# Reshaping a minibinder against pyridoxamine 5'-phosphate oxidase

The surface this binder covers on pyridoxamine 5'-phosphate oxidase from Bacteroidota has three parts. A helix and the loop after it offer nonpolar side chains beside a glutamate, a stretch of strand presents backbone groups and charged residues, and a separate segment contributes an arginine. The 63-residue binder meets them with two helices and their connecting loop.

Target sequence: MNIDPFQLFTKWYAEELEKSTNSLPAACCISTIGLDEYPNARFVSLKELKNDAFIITGPLQSRKGMEIEKSPKIAITFWWETTQRQIRIQGNASKISNSEAISYFKPRAKDSKIISTISEQGNIVESIDTFKQKFYEAESIYKNNDVVKPENWGGYAIQPIRIEFMEFKTNRFHHRTLFQLNNKEWTTTILQP

Starting binder: SNIEKIIETAESIDRILKKLRYIEEHGAGDPQEGFPYVASDVPILLSLLSERTEELIELIKNS

All structures and binding effects here are computed, not measured. Each variant is compared with the parent sequence, meaning the best design so far.

## I16N, K19R and G29R

In the binder's first helix, Ile16 rests against target Glu18, and Lys19 hydrogen-bonds to the backbone of target Leu17, Glu18 and Ser20. Loop residue Gly29 grazes target Lys47. In this variant, predicted recognition of the target is far poorer than in the parent sequence. No reliable pose emerges, so contacts cannot explain the loss.

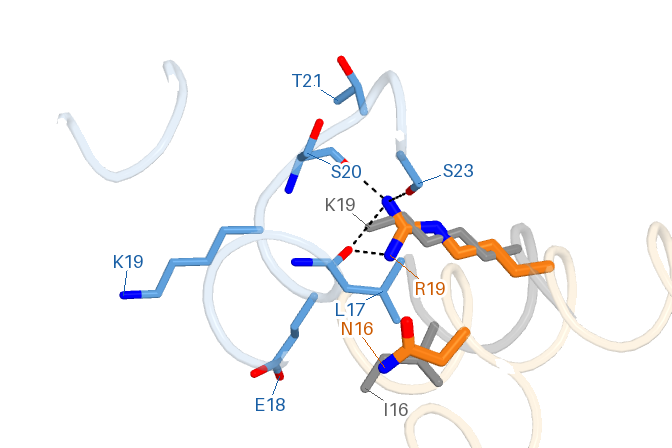
K19R and I16N near target Leu17, Glu18 and Ser20, with old side chains gray, new ones orange and target residues blue. Only one of the repeated predictions is pictured each time, with dashes for its possible hydrogen bonds; the text counts only contacts that most of the models share.

## R15Y and R52K

Binder Arg15 hydrogen-bonds to the backbone of target Glu18, while binder Arg52 forms a salt bridge with its side chain. The variant's modelled affinity seems lower than the parent's. Lys52 keeps the bridge, but Tyr15 leans on target Thr21 instead, so the missing backbone bond may be the cost.

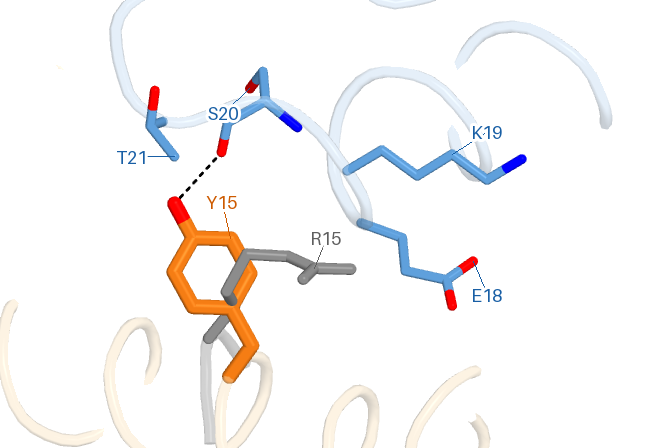
R15Y beside target Glu18 and Thr21.

## D30N and L48H

Binder Asp30 touches target Ser45 and pairs with target Lys47; binder Leu48 lies against target Ala14 and Glu18. After these substitutions, the modelled interface is plausibly much less stable. Asn30 hydrogen-bonds to Ser45 and His48 to Glu18, but the salt bridge disappears, as does the bond from binder Gln32 to the backbone of target Phe43. The new hydrogen bonds apparently cannot replace a charge pair and a nonpolar side chain.

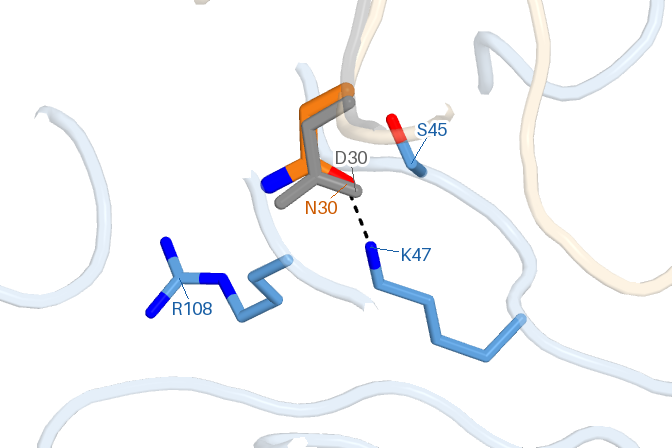
D30N with target Ser45, Lys47 and Arg108.

## Y37F, D41G and L45Q

Binder Tyr37, Asp41 and Leu45 all contact target Leu17, and Asp41 also hydrogen-bonds to target Tyr13. The takeaway is that predicted binding deteriorates sharply. The variant cannot be placed with confidence. Thinner cover over Leu17 could be responsible, as could glycine's tendency to loosen a helix.

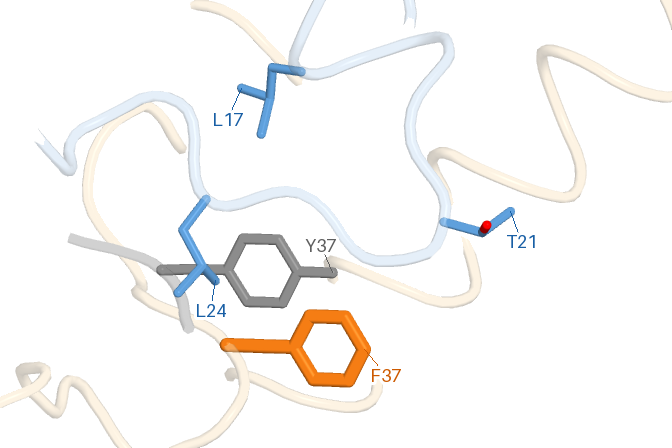
Y37F, laid onto the parent's pose, near target Leu17, Thr21 and Leu24.

## S40F and L45K

In the binder's second helix, Ser40 hydrogen-bonds to the backbone of target Lys47, and Leu45 sits on target Leu17. With these substitutions, the binder is expected to hold the target far less firmly. There is no dependable pose to inspect, though a bulky ring at 40 or a charge beside Leu17 might fit poorly.

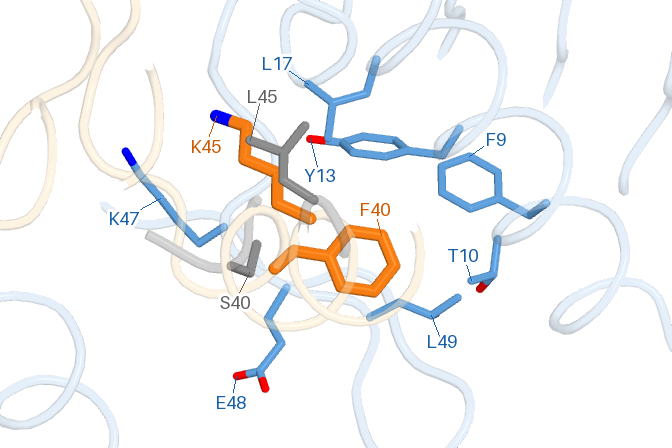
S40F and L45K with target Tyr13, Leu17, Lys47 and Glu48.

## P31I and P36V

In the binder's loop, Pro31 rests on target Leu24, which Pro36 only brushes. Where both are replaced, predicted affinity climbs, and this variant becomes the parent sequence. Ile31 reaches target Leu24, Phe43 and Val44, and its backbone hydrogen-bonds to target Ser45. Val36 settles on Leu24, and binder Asp30 gains a bond to the Ser45 backbone, although binder Gln32 eases off Val44. Unlike proline, isoleucine has a backbone NH to donate, which may help the loop lie along the strand.

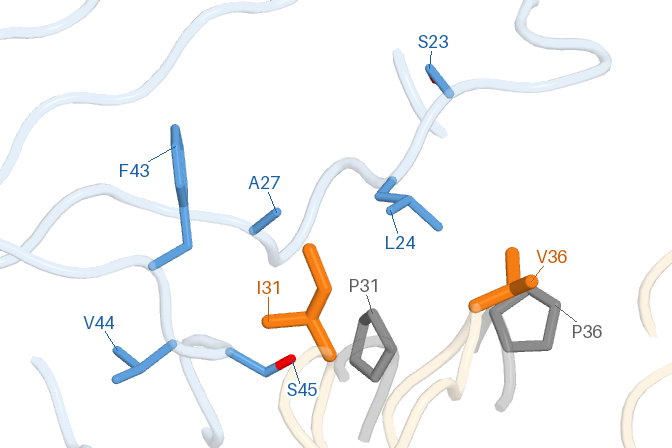
P31I and P36V with target Leu24, Phe43, Val44 and Ser45.

## Y37N and D41N

Binder Tyr37 covers target Leu17, while binder Asp41 touches both Leu17 and target Tyr13. Computed recognition is poorer than in the parent sequence. Asn41 retains the hydrogen bond to Tyr13, but Asn37 makes no lasting contact, and binder Lys19 loses its bonds to the backbone of target Leu17 and Glu18. Reduced packing on this helix is a likely cause.

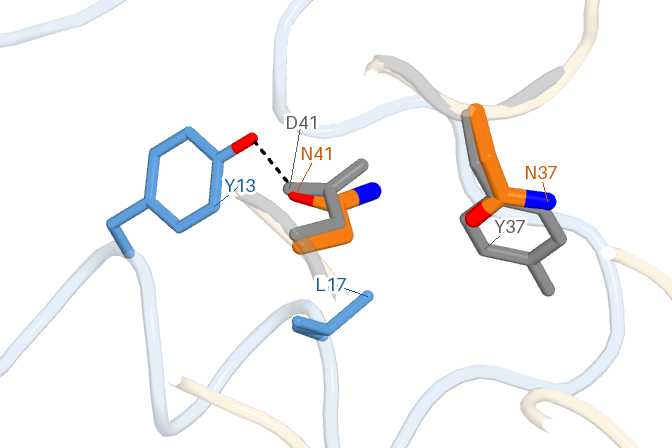
D41N and Y37N beside target Tyr13 and Leu17.

## I31T, V36I and L48H

Binder Ile31 nestles among target Leu24, Phe43 and Val44; binder Val36 meets Leu24, and binder Leu48 meets target Glu18. The variant's predicted affinity appears far lower than the parent's. No trustworthy pose results, so it is only a guess that polar groups suit positions 31 and 48 poorly.

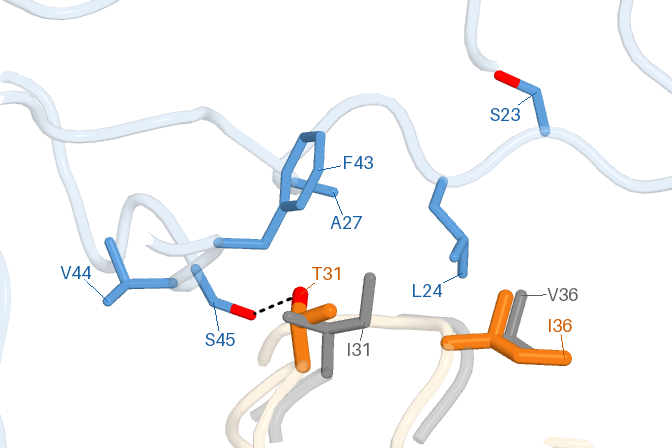
I31T and V36I near target Leu24, Phe43 and Val44.

## I31W and L48N

Binder Ile31 occupies that same nonpolar patch, and binder Leu48 flanks target Glu18. The computed interface after these substitutions is plausibly less stable. Trp31 trades target Leu24 for Ala27, and binder Asp30 loses hold of target Ser45. Asn48 hydrogen-bonds to Glu18 and the backbone of target Ala14. The large ring may displace the loop, or leucine's packing may be missed.

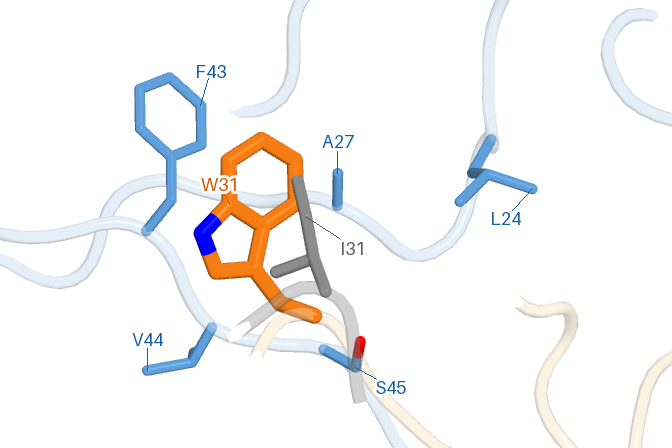
I31W among target Leu24, Ala27, Phe43, Val44 and Ser45.

## R15Y, Q32L and V36F

Binder Arg15 bonds to the backbone of target Glu18, Gln32 skims the target's Arg42 to Val44, and Val36 touches target Leu24. The upshot is that modelled binding deteriorates. Leu32 remains peripheral and Phe36 stays on Leu24, while Tyr15 again exchanges its hydrogen bond for contact with target Thr21. That repetition casts suspicion on R15Y without isolating it.

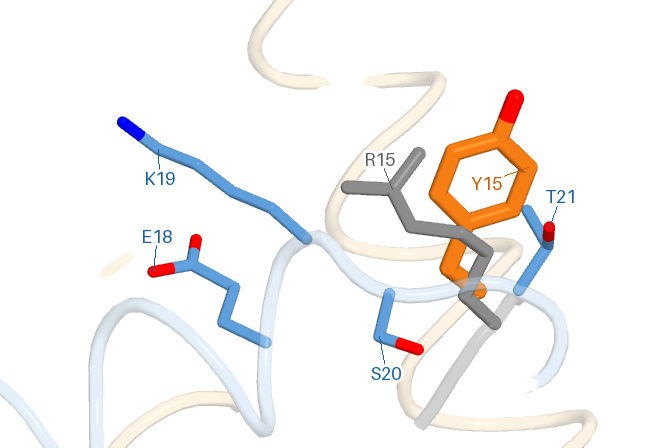
R15Y alongside target Glu18 through Thr21.

## Q32N and V36P

Binder Gln32 lies at the fringe of target Arg42, Phe43 and Val44, and binder Val36 rests on target Leu24. With these substitutions, the binder is predicted to hold the target more firmly, making this the new parent sequence. Asn32 still makes only glancing contact, and the restored Pro36 sits on Leu24. The contacts do not explain the gain, though proline might stiffen the loop.

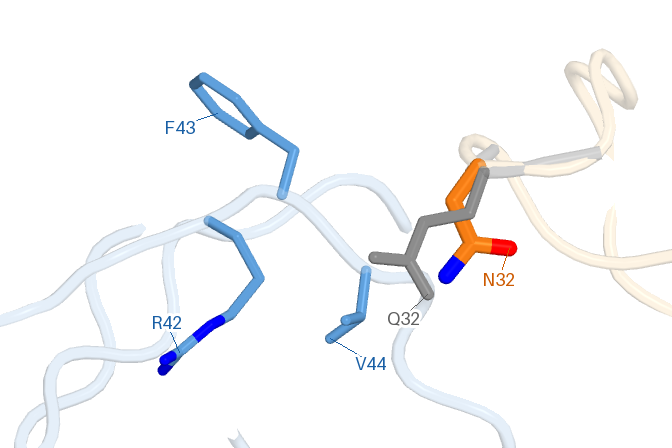
Q32N near target Arg42, Phe43 and Val44.

## D41W and I44H

Binder Asp41 hydrogen-bonds to target Tyr13, and binder Ile44 spans target Tyr13, Ala14 and Leu17. Where these substitutions are made, expected affinity falls steeply. Trp41 keeps the aspartate's contacts, but His44 scarcely reaches the helix, and binder Ile16 and Pro36 lose their packing. Either the loss of isoleucine's fit or crowding by tryptophan could be responsible.

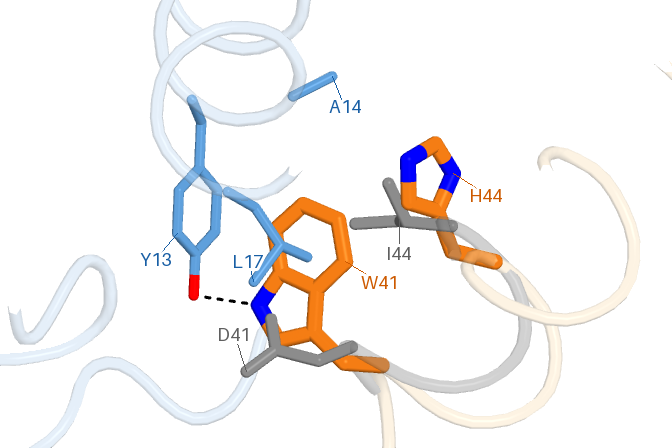
D41W and I44H against target Tyr13, Ala14 and Leu17.

## K18E and E33D

Binder Lys18 has no persistent target contact; binder Glu33 pairs with target Arg108 and hydrogen-bonds to target Ser112. Predicted recognition is about equal to that of the parent sequence, which is retained. The binder's new Glu18 also stays free, and Asp33 keeps the salt bridge while touching Ser112. Charge seems to matter more than length at 33.

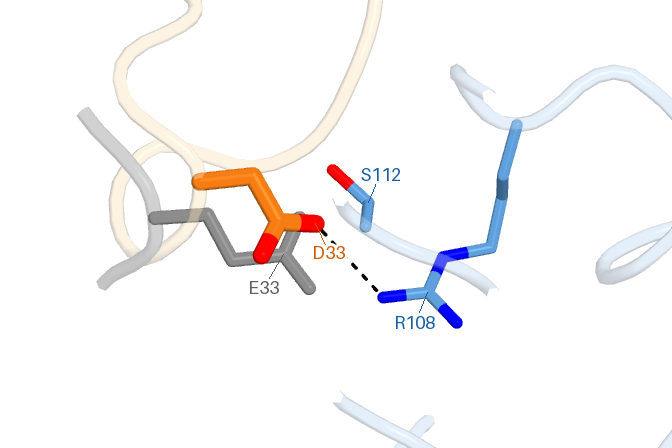
E33D with target Arg108 and Ser112.

## E33L and V38T

Binder Glu33 engages target Arg108 and Ser112, and binder Val38 sits on target Ala26. Seemingly, this variant's computed affinity is lower than the parent's. Leu33 lies against target Ser112 and Ile115, and Thr38 makes only faint contacts. Binder Asp30 picks up Arg108 but loses its packing on target Ser45, suggesting that the loop compensates imperfectly for the missing acid.

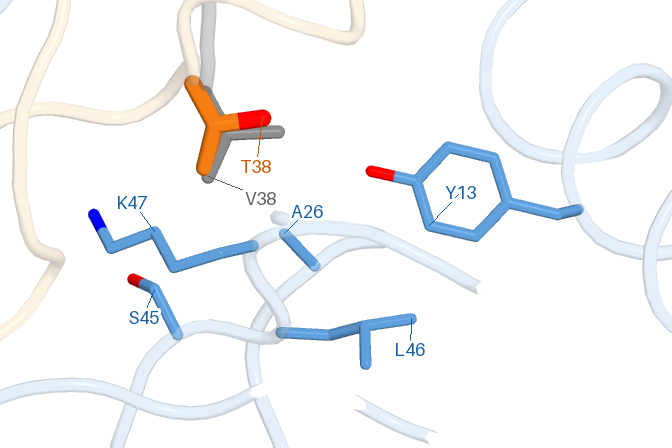
V38T near target Tyr13, Ala26 and Ser45 through Lys47.

## I31V and V38T

Binder Ile31 contacts target Leu24, Ala27, Phe43 and Val44, while binder Val38 meets target Ala26. The modelled interface is plausibly about as stable as before, and the parent sequence stays. Val31 gives up Leu24 but keeps the rest, including its backbone bond to target Ser45. Thr38 is again loosely engaged, and its apparent tolerance here points toward E33L as the previous variant's problem.

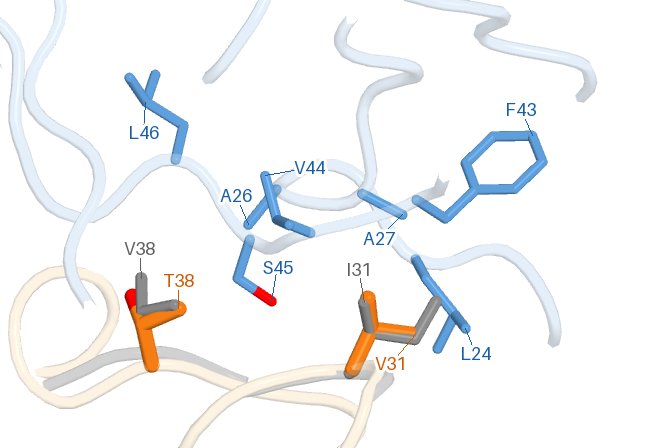
I31V and V38T with target Leu24, Ala26, Phe43 and Val44.

## H26N, S40K and L46K

Binder Ser40 bonds to the backbone of target Lys47, whereas binder His26 and Leu46 have no regular target partner. Here the takeaway is that predicted binding improves, and all three substitutions enter the parent sequence. Lys40 lies along target Glu48 and forms a salt bridge with it, while binder Pro36 loses its packing on target Leu24. Asn26 and Lys46 remain out of contact, so the new charge pair is the likeliest explanation, though it is never tested alone.

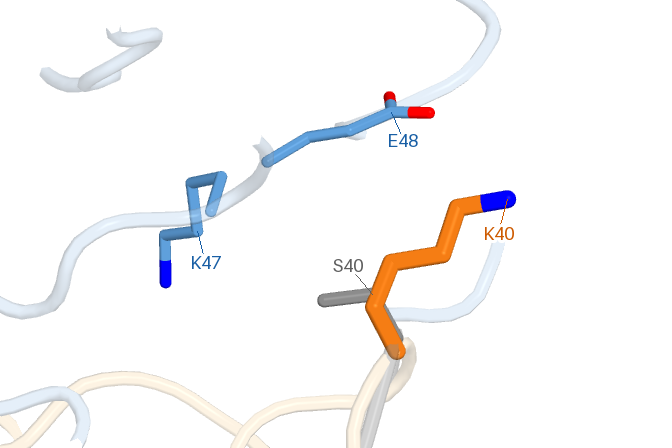
S40K beside target Lys47 and Glu48.

## S12Y, D30T and V38I

Binder Ser12 hydrogen-bonds to target Glu18, Asp30 engages target Ser45 and Lys47, and Val38 touches target Ala26. With these substitutions, the modelled binder holds the target less firmly. All three new side chains make contact, but the salt bridge to Lys47 vanishes, along with hydrogen bonds from binder positions 12, 15 and 30. Extra bulk seems a poor trade for these polar links.

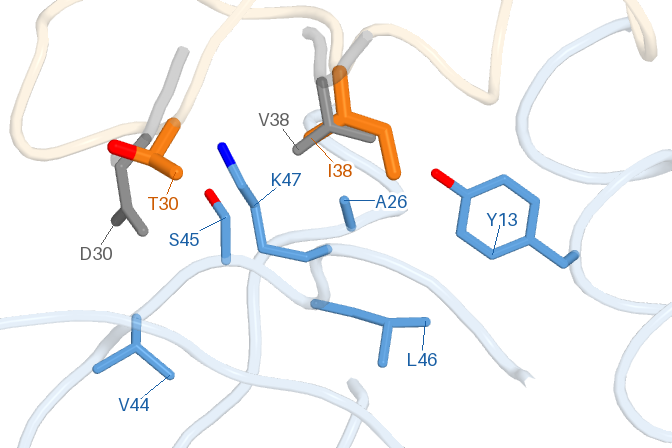
V38I and D30T with target Ala26, Ser45 and Lys47.

## S12P, F35L and R52Y

Binder Ser12 and Arg52 both make polar contacts with target Glu18, and binder Phe35 rests on target Ala109. Where these substitutions are made, predicted affinity slips. Pro12 and Leu35 hardly reach the target, and Tyr52 touches Glu18 without pairing charges. A new salt bridge from binder Arg15 to Glu18 and a backbone bond from binder Ala28 to Ala109 apparently fail to compensate. Proline may also distort the first helix.

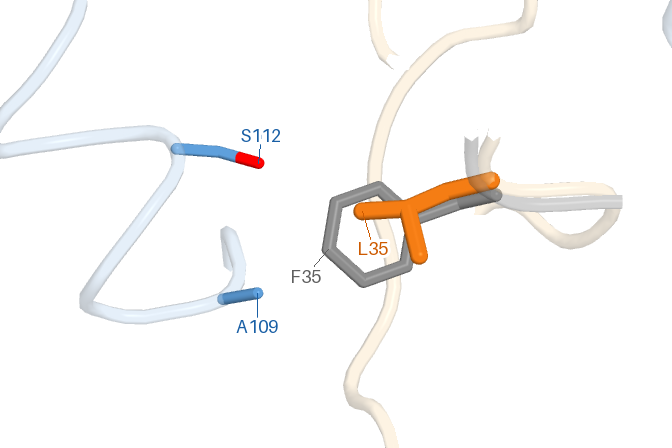
F35L near target Ala109 and Ser112.

## The resulting design

The best design carries H26N, P31I, Q32N, S40K and L46K. It is predicted to bind far better than the starting binder, with a confidently modelled interface.

Final binder: SNIEKIIETAESIDRILKKLRYIEENGAGDINEGFPYVAKDVPILKSLLSERTEELIELIKNS

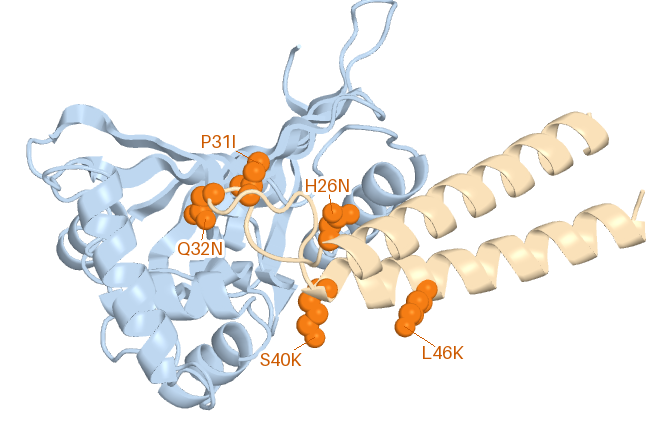
The final complex, with the target pale blue, the binder pale orange and side chains that differ from the start as orange spheres.

## What this target wants

Along the target helix, the predictions favor keeping binder Tyr37, Ile44 and Leu45 over target Leu17, with binder Asp41 bonded to target Tyr13. Around target Glu18, they favor packing from binder Ile16 and Leu48, hydrogen-bond donors at 12, 15 and 19, and a positive charge at 52.

Along the strand, they favor a medium, branched, nonpolar residue at binder position 31, with its backbone free to bond to target Ser45. Complementary charges complete the fit: aspartate at 30 for target Lys47, either acid at 33 for target Arg108, and lysine at 40 for target Glu48.

The predictions disfavor variants that neutralize those acids, put polar side chains at binder positions 16, 44, 45 or 48, or place tyrosine at 15. Because every variant combines substitutions, each single-position preference remains an inference.